Designing a nanobody against diadenosine tetraphosphate hydrolase

The target is diadenosine tetraphosphate hydrolase from Gammaproteobacteria: MFQIDPRLAGDSLEVASLTLCQVLLLNDCRYDWLVLVPRRESVTEVLDLSPQDQAQLWREVTLVAQVLRSAHPDGKLNIGALGNVVRQLHLHVLLRQEGDPAWPGPVWGHSPREPHTAEAGRAAMERWRALLAQEAQA

The starting nanobody, numbered sequentially like the target, is: QVQLQESGGGLVQAGGSLRLSCAASGSTSGISEMGWYRQAPGKQRELVAVIYGEDTRYADSVKGRFTISRDNAKNTVYLQMDSLRPEDTAVYYCNAIVGAIPYVQYWGQGTQVTVSS

The predicted pose of the binder on its target:
């Protein structure tokens, strides 16, 4: 039975379900940072996915990337997978801007998350959900 | 920000025991994992033991001799080191991980353990 790793879920807010991936918003108010988790049991690496699922994963990564870029055309996308602490396969898709707290370095390892307030987090999650739904139907 | 303070190192004869302590202070609510690493002269830092929730993991070289434990009320992790050997001689560093995906590591200043034969 597929389940999102509790540590991954604890850092995040639920946004939407795509065909393959669950989409989460990392709960860090400093960044527009989405995380995709393929809904497949026992997958820790991209290579554990079938070729069809690998292709679908990339389509969903690019869908999310397009949504982020459309919302912030002047930003820079960072895309990556790092599984050293949480082994479950998850793909980060986030928007970077000059002057963000970690710029120009990677966000991974830089500083602890700054959670949204409950109200702001809910608003952010609902906004990304709506934008993802709109882009998926276009 | 997390600060880590180790204590309990020293000189001990082979076969003896030591207990290390590491107290965490500052913004500790986000700590997901704590552990001990060690570095002998001329070697790379290596994992000794970690504790995450109720789960523990140990390097093969210390299994059965070392025990990691935690006092959540004090934000303190302990390393009980029994049956010490000269090859356990190293600086022992406390490590804390805040978060998960992303995570940030914090390190203590280290405490010297010297095991004489």
């Amino acid at each position: 039975m597929f389940q999102i790793d509790p540590r991954l879920a604890g850092d995040s807010l639920e946004v939407a379900s795509l065909t393959l991936c669950q989409v989460l918003l990392l709960n860090d108010c400093r960044y527009d940072w989405l995380v995709l988790v393929p809904r497949r049991e026992s997958v820790t690496e991209v290579l554990d996915l079938s070729p069809q699922d690998q292709a679908q994963l990339w389509r969903e990564v690019t869908l999310v990337a397009q949504v982020l870029r459309s919302a912030h055309p002047d930003g820079k996308l960072n895309i990556g997978a790092l599984g050293n602490v949480v082994r479950q396969l998850h793909l980060h898709v986030l928007l970077r801007q000059e002057g963000d707290p970690a710029w120009p370095g990677p966000v991974w390892g830089h500083s602890p998350r700054e959670p949204h307030t409950a109200e702001a987090g809910r608003a952010a999650m609902e906004r990304w959900r709506a934008l993802l739904a709109q882009e998926a139907q276009a | 920000q997390v600060q880590l303070q180790e204590s309990g190192g020293g000189l001990v004869q082979a076969g003896g025991s030591l207990r290390l302590s590491c107290a965490a202070s500052g913004s500790t609510s986000g700590i997901s994992e704590m552990g001990w690493y060690r570095q002998a002269p001329g070697k790379q830092r290596e994992l000794v033991a970690v504790i995450y929730g109720e789960d523990t993991r140990y390097a093969d070289s210390v299994k059965g001799r070392f025990t990691i434990s935690r006092d959540n009320a004090k934000n303190t992790v302990y390393l009980q080191m029994d049956s010490l050997r000269p090859e356990d001689t190293a600086v022992y560093y406390c490590n804390a991980i805040v978060g998960a995906i992303p995570y940030v590591q914090y390190w203590g200043q280290g405490t010297q353990v010297t095991v004489s034969s």

All structures and binding changes here are computed predictions, not experimental observations.

What does Y52→D + I101→Y do to the starting design? The pair is predicted to be strongly deleterious. Originally, Y52 in the binder's CDR2 rests against target R7, while I101 in CDR3 fills a largely hydrophobic pocket formed by target L8, D11, L26, V35, V86, H90 and H92. The variant has no reliable pose, and either mutation could be responsible. The starting design remains the incumbent, the best so far, on which each new variant is built.

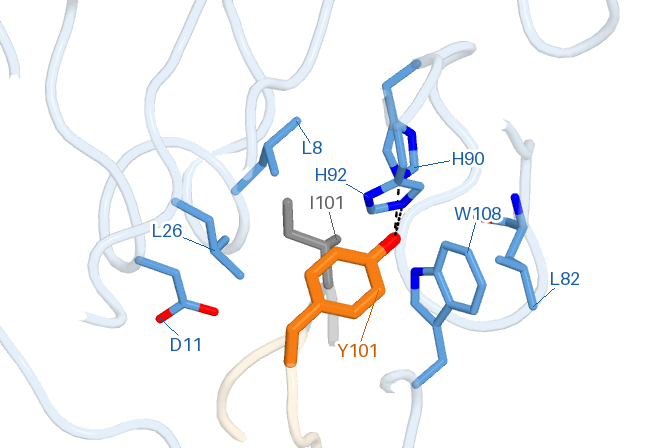
I101→Y near target L8, L26 and H92, with the old side chain in gray, the new one in orange and target residues in blue. Throughout, dashed lines are the polar contacts of just the one model drawn; the discussion ignores those that don't recur across predictions.

How does I101→L + Y106→F compare? Computed binding goes down sharply, and the model cannot settle on a pose. Binder Y106 in CDR3 only grazes target P112, so suspicion falls on the pocket residue: leucine matches isoleucine in size but branches differently.

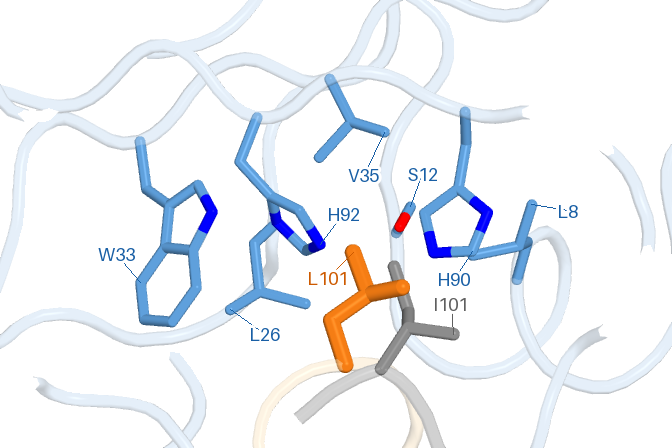
I101→L among target L8, L26, V35 and H92.

And E54→G + I101→L? This too is predicted to be very deleterious, with no dependable pose. Binder E54 in CDR2 has no lasting target contact. Two different partners giving the same result suggests that leucine at 101 suits this version of the loop poorly.

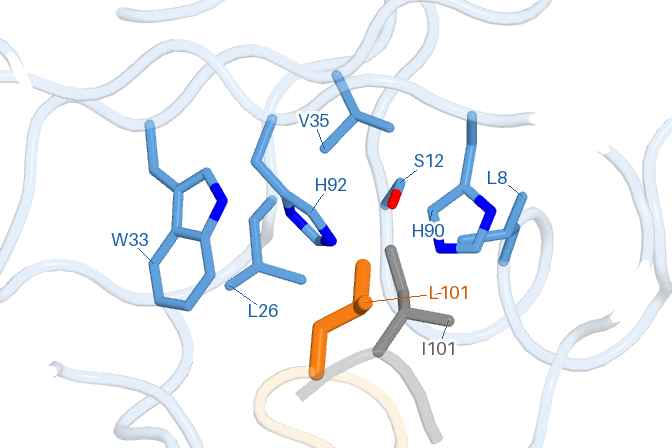
I101→L beside target L26, W33 and H90.

What follows from I101→M + P102→N, both in CDR3? Computed binding goes up, and this variant becomes the incumbent. M101 keeps target L8, D11, L26, V35 and H92, though not V86, H90 or the backbone hydrogen bond to D11. Where binder P102 lay against target L26 and W33, N102 retains W33, hydrogen bonds to the backbone of S111 and takes over a backbone bond to G109 from binder Y103. Unlike proline, asparagine has a backbone NH to donate. Binder Y103 now also reaches target L82 and W108, and binder I97 meets target V85. The loop appears to reseat itself, though the credit cannot be divided between the mutations.

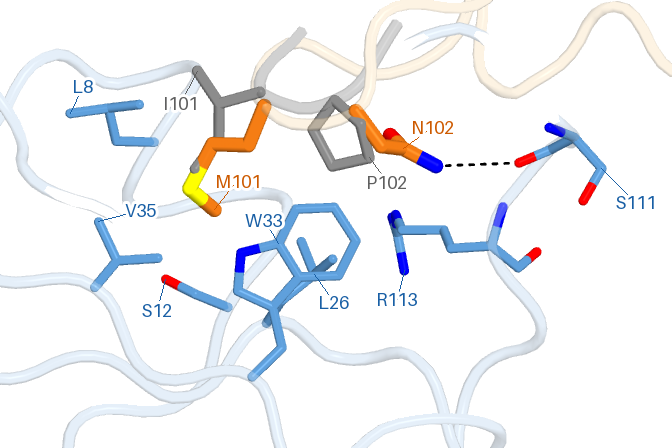
I101→M + P102→N with target L8, L26, W33 and S111.

What is the effect of E33→Q + M101→L? It is predicted to be neutral, so the incumbent stands. Position 33 in the binder's CDR1 only brushes target R7 and V85 with either side chain. L101 loses target D11 but keeps the other pocket contacts, while binder R57 comes near the similarly charged target R87. Leucine's fit therefore seems to depend on its surroundings, plausibly N102.

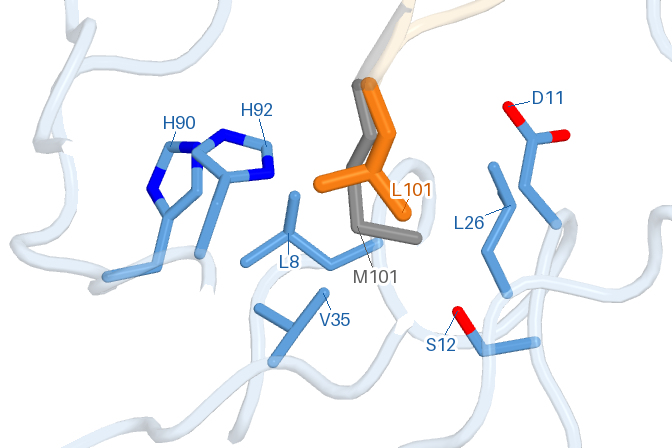
M101→L near target L8, D11, L26 and V35.

How does M101→H + Y106→F fare? Computed binding goes down. H101 hydrogen bonds to target S12 and the backbone of L8, and bonds to W108 through its own backbone, but loses H92. Binder F106 presses more closely on target P112. The new bonds may not repay the cost of burying a polar ring in a greasy pocket.

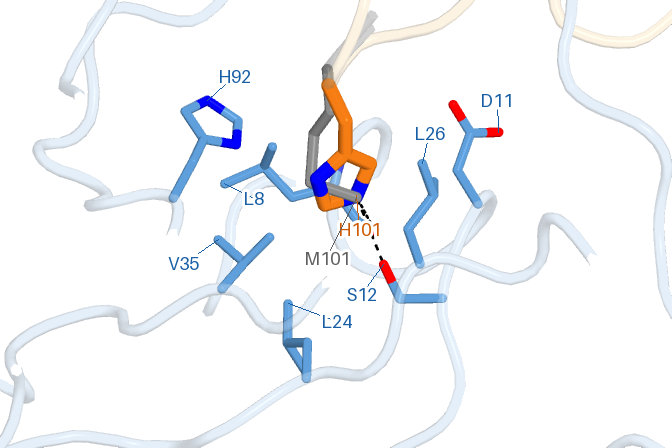
M101→H with target L8, S12 and H92.

What happens with A100→V + V104→I in CDR3? A large loss of binding is predicted. Binder A100 touches target R7 and makes a backbone hydrogen bond to D11; valine keeps both and adds packing on D11 and V86. Binder V104 lies along target G109, S111 and P112, and isoleucine adds H110. The contacts do not explain the loss, though extra bulk could strain the loop.

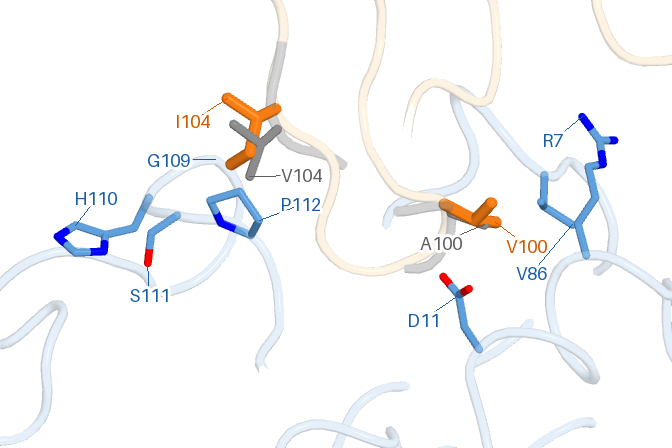
A100→V + V104→I with target R7, D11, V86 and G109 to P112.

What about A100→V + Y103→G? The pair is predicted to be severely deleterious and yields no trustworthy pose. Glycine removes the ring that covers target L82, V85 and W108, and probably loosens the loop. Valine at 100 may also contribute, having appeared in the previous loss.

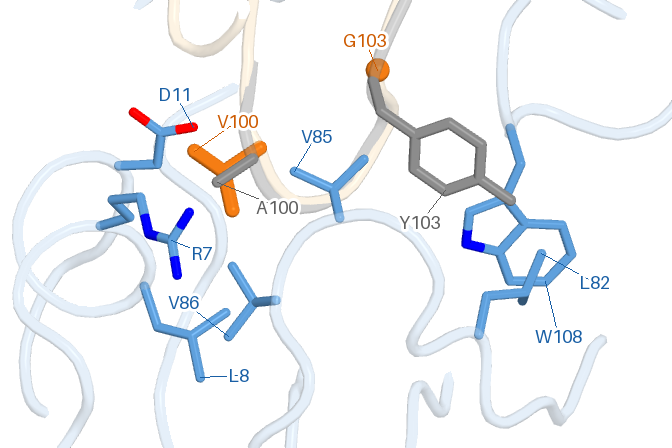
A100→V + Y103→G with target R7, D11, L82, V85 and W108.

Where does M101→F + N102→E lead? Computed binding is about unchanged, and the incumbent stays. F101 keeps methionine's contacts and adds target S12 and W33, so the pocket can apparently hold a nonpolar ring. E102 retains the G109 bond and trades target W33 and S111 for R113, but sits near the negatively charged D11. Binder Y103 also loses target W108. Gains and losses may cancel.

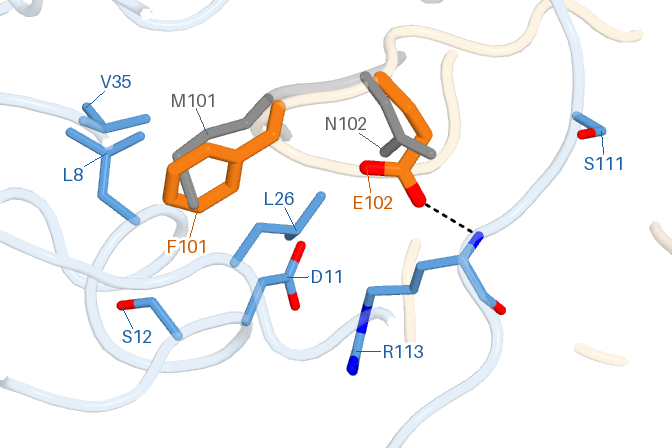
M101→F + N102→E with target D11, L26, V35 and R113.

What does I97→F + Y103→F do in CDR3? Computed binding falls steeply. Binder 97 touches target V85 before and after, whereas F103 keeps V85 but loses L82 and W108. The larger F97 might displace the neighboring ring, but this pair cannot separate that from the loss of tyrosine's hydroxyl.

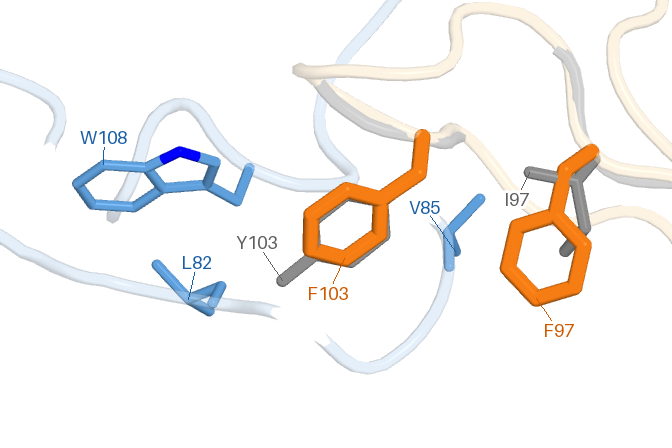
I97→F + Y103→F beside target L82, V85 and W108.

How does V98→N + V104→K perform? It is predicted to be highly deleterious, and the pose is unresolved. Binder V98 in CDR3 skims target P112, and V104 lies against G109, S111 and P112. Polar or charged replacements probably suit this proline-centered patch poorly.

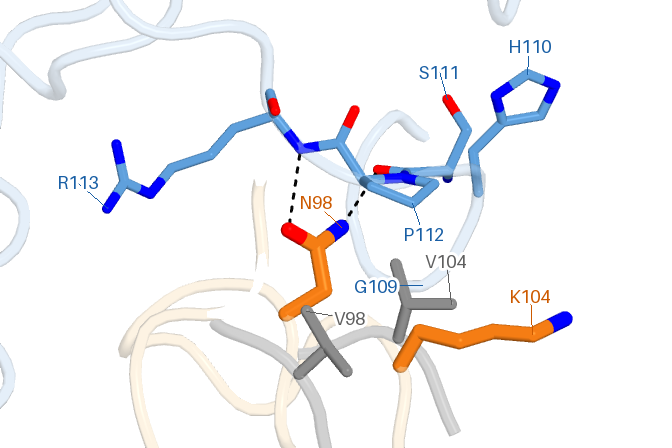
V98→N + V104→K near target G109 to R113.

What comes of A100→L + N102→R? Predicted binding drops far, again without a credible pose. Leucine adds bulk where alanine meets target R7 and D11. Arginine replaces the compact asparagine that links to target S111 and brings positive charge toward target R113. Either could disturb the loop.

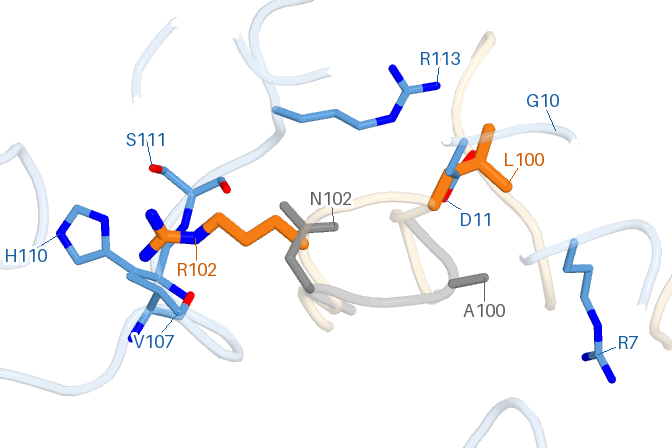
A100→L + N102→R laid onto the earlier design's pose, near target R7, D11, S111 and R113.

And V98→I + M101→H? The combination is predicted to be deleterious. Binder I98 makes firmer contact with target P112, and H101 repeats its earlier hydrogen bonds. Binder Y103 regains its G109 bond but loses target L82 and W108. Histidine has now lost with two different partners, which suggests that the pocket prefers a nonpolar occupant.

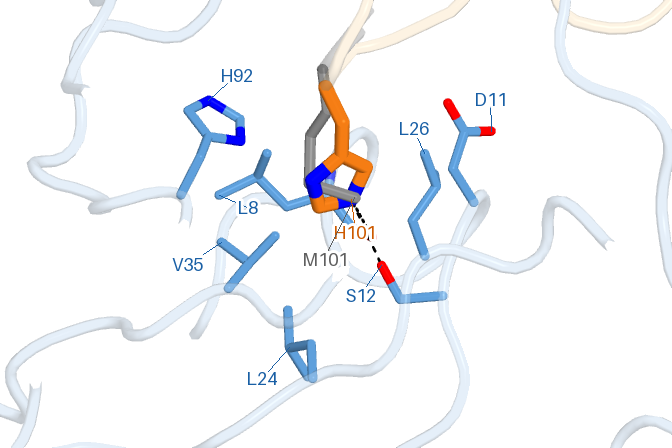
M101→H among target L8, S12, L26 and V35.

What is the result of M101→L + N102→D? Computed binding goes down heavily. L101 packs as it did in the neutral leucine variant, which points toward D102. Aspartate keeps target W33 and G109, swaps the S111 bond for one to the R113 backbone, and approaches D11. Repulsion is plausible but cannot be the whole explanation, since E102 was tolerated alongside F101.

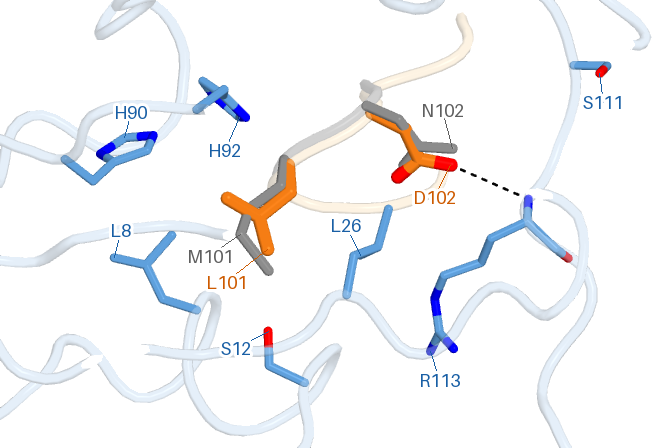
M101→L + N102→D with target L8, L26, S111 and R113.

How does Y52→D + G99→S turn out? Computed binding decreases. Binder D52 replaces tyrosine's packing on target R7 with a salt bridge, and S99 in CDR3 only skirts target D11 and R113. Binder Y103 gains hydrogen bonds to the target backbone at L82, N84 and V85 but loses W108, and binder A100 leaves R7. The lost packing may outweigh the polar gains, or the loop may need glycine's flexibility.

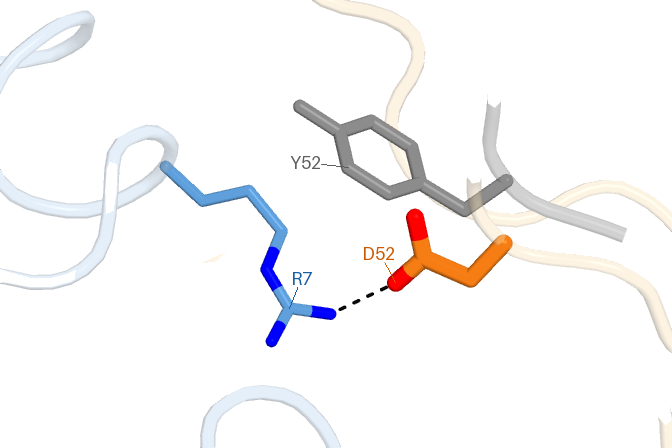
Y52→D next to target R7.

What does M101→L + N102→P produce? The predicted effect is strongly deleterious, with no settled pose. Proline gives up asparagine's hydrogen bonds to target G109 and S111. This sequence is simply the starting design with I101→L, reinforcing the inference that leucine at 101 fits badly beside proline at 102.

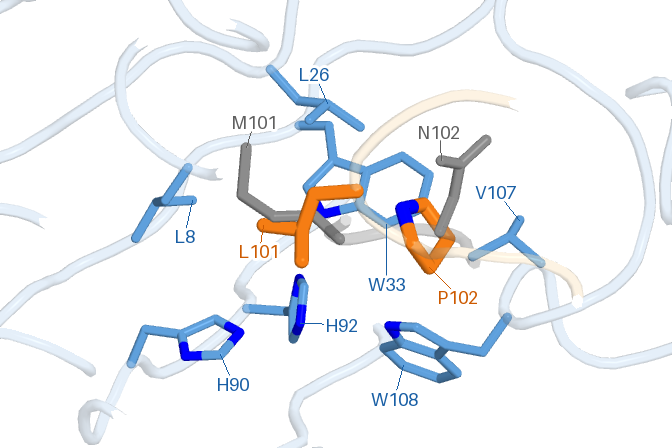
M101→L + N102→P with target L26, W33 and W108.

What about A100→Y + Y103→H? Computed binding declines. Y100 keeps alanine's contacts and adds packing on target D11 and V86, and M101 reaches target H90, but binder Y52 loses target R7. The smaller, more polar H103 holds only target V85, giving up L82 and W108. The loss is milder than with valine or leucine at 100, so size there is not the whole story.

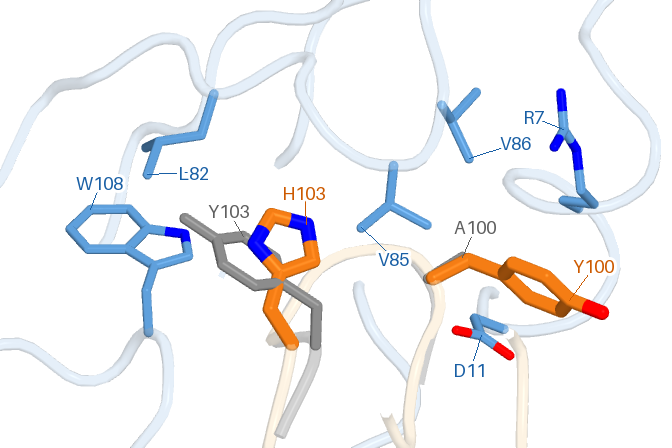
A100→Y + Y103→H with target R7, V86, L82 and W108.

How does S32→D + Y103→F compare with the incumbent? It is predicted to be beneficial and takes over. In CDR1, binder S32 hardly reaches target R7 and V85, whereas D32 forms a salt bridge with R7 without sacrificing Y52. F103 keeps target L82, V85 and W108, and M101 gains H90. The salt bridge is a likely contributor, although neither mutation is tested alone. Since phenylalanine fits here, the earlier I97→F + Y103→F loss probably involves F97.

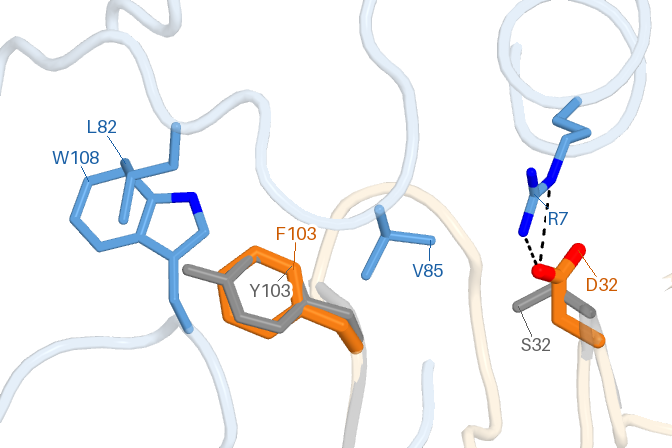
S32→D + Y103→F with target R7, L82, V85 and W108.

The best design overall carries S32→D + I101→M + P102→N + Y103→F. It is predicted to bind far better than the start, with moderate confidence in the modelled interface. Its sequence is: QVQLQESGGGLVQAGGSLRLSCAASGSTSGIDEMGWYRQAPGKQRELVAVIYGEDTRYADSVKGRFTISRDNAKNTVYLQMDSLRPEDTAVYYCNAIVGAMNFVQYWGQGTQVTVSS

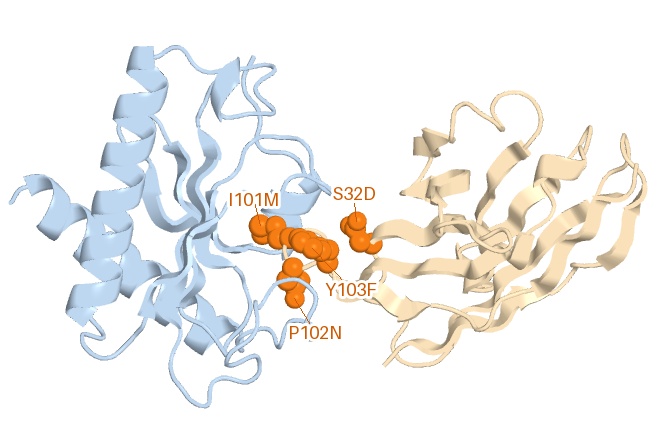
The final complex, with the target in pale blue, the binder in pale orange and side chains that differ from the start as orange spheres.

The predictions favor a CDR3 that places a nonpolar side chain at 101, methionine in the best design, in the pocket around target L8, L26 and V35. They favor asparagine at 102, bonding to target G109 and S111, and a tyrosine or phenylalanine ring at 103 over target L82, V85 and W108. Alanine at 100 and valines at 98 and 104 are best retained, the valines flanking target P112. Target R7 is best met by acidic D32 and E33, both salt-bridged to it in the final model, with Y52 kept for packing.

The predictions disfavor histidine at 101, leucine at 101 beside proline or aspartate at 102, and glycine or histidine at 103. Variants that enlarge 97 or 100, replace Y52 with aspartate, put arginine at 102 or make 98 and 104 polar also lose computed binding, though these mutations are only seen in pairs. Extra contacts alone are an unreliable guide to predicted binding at this site.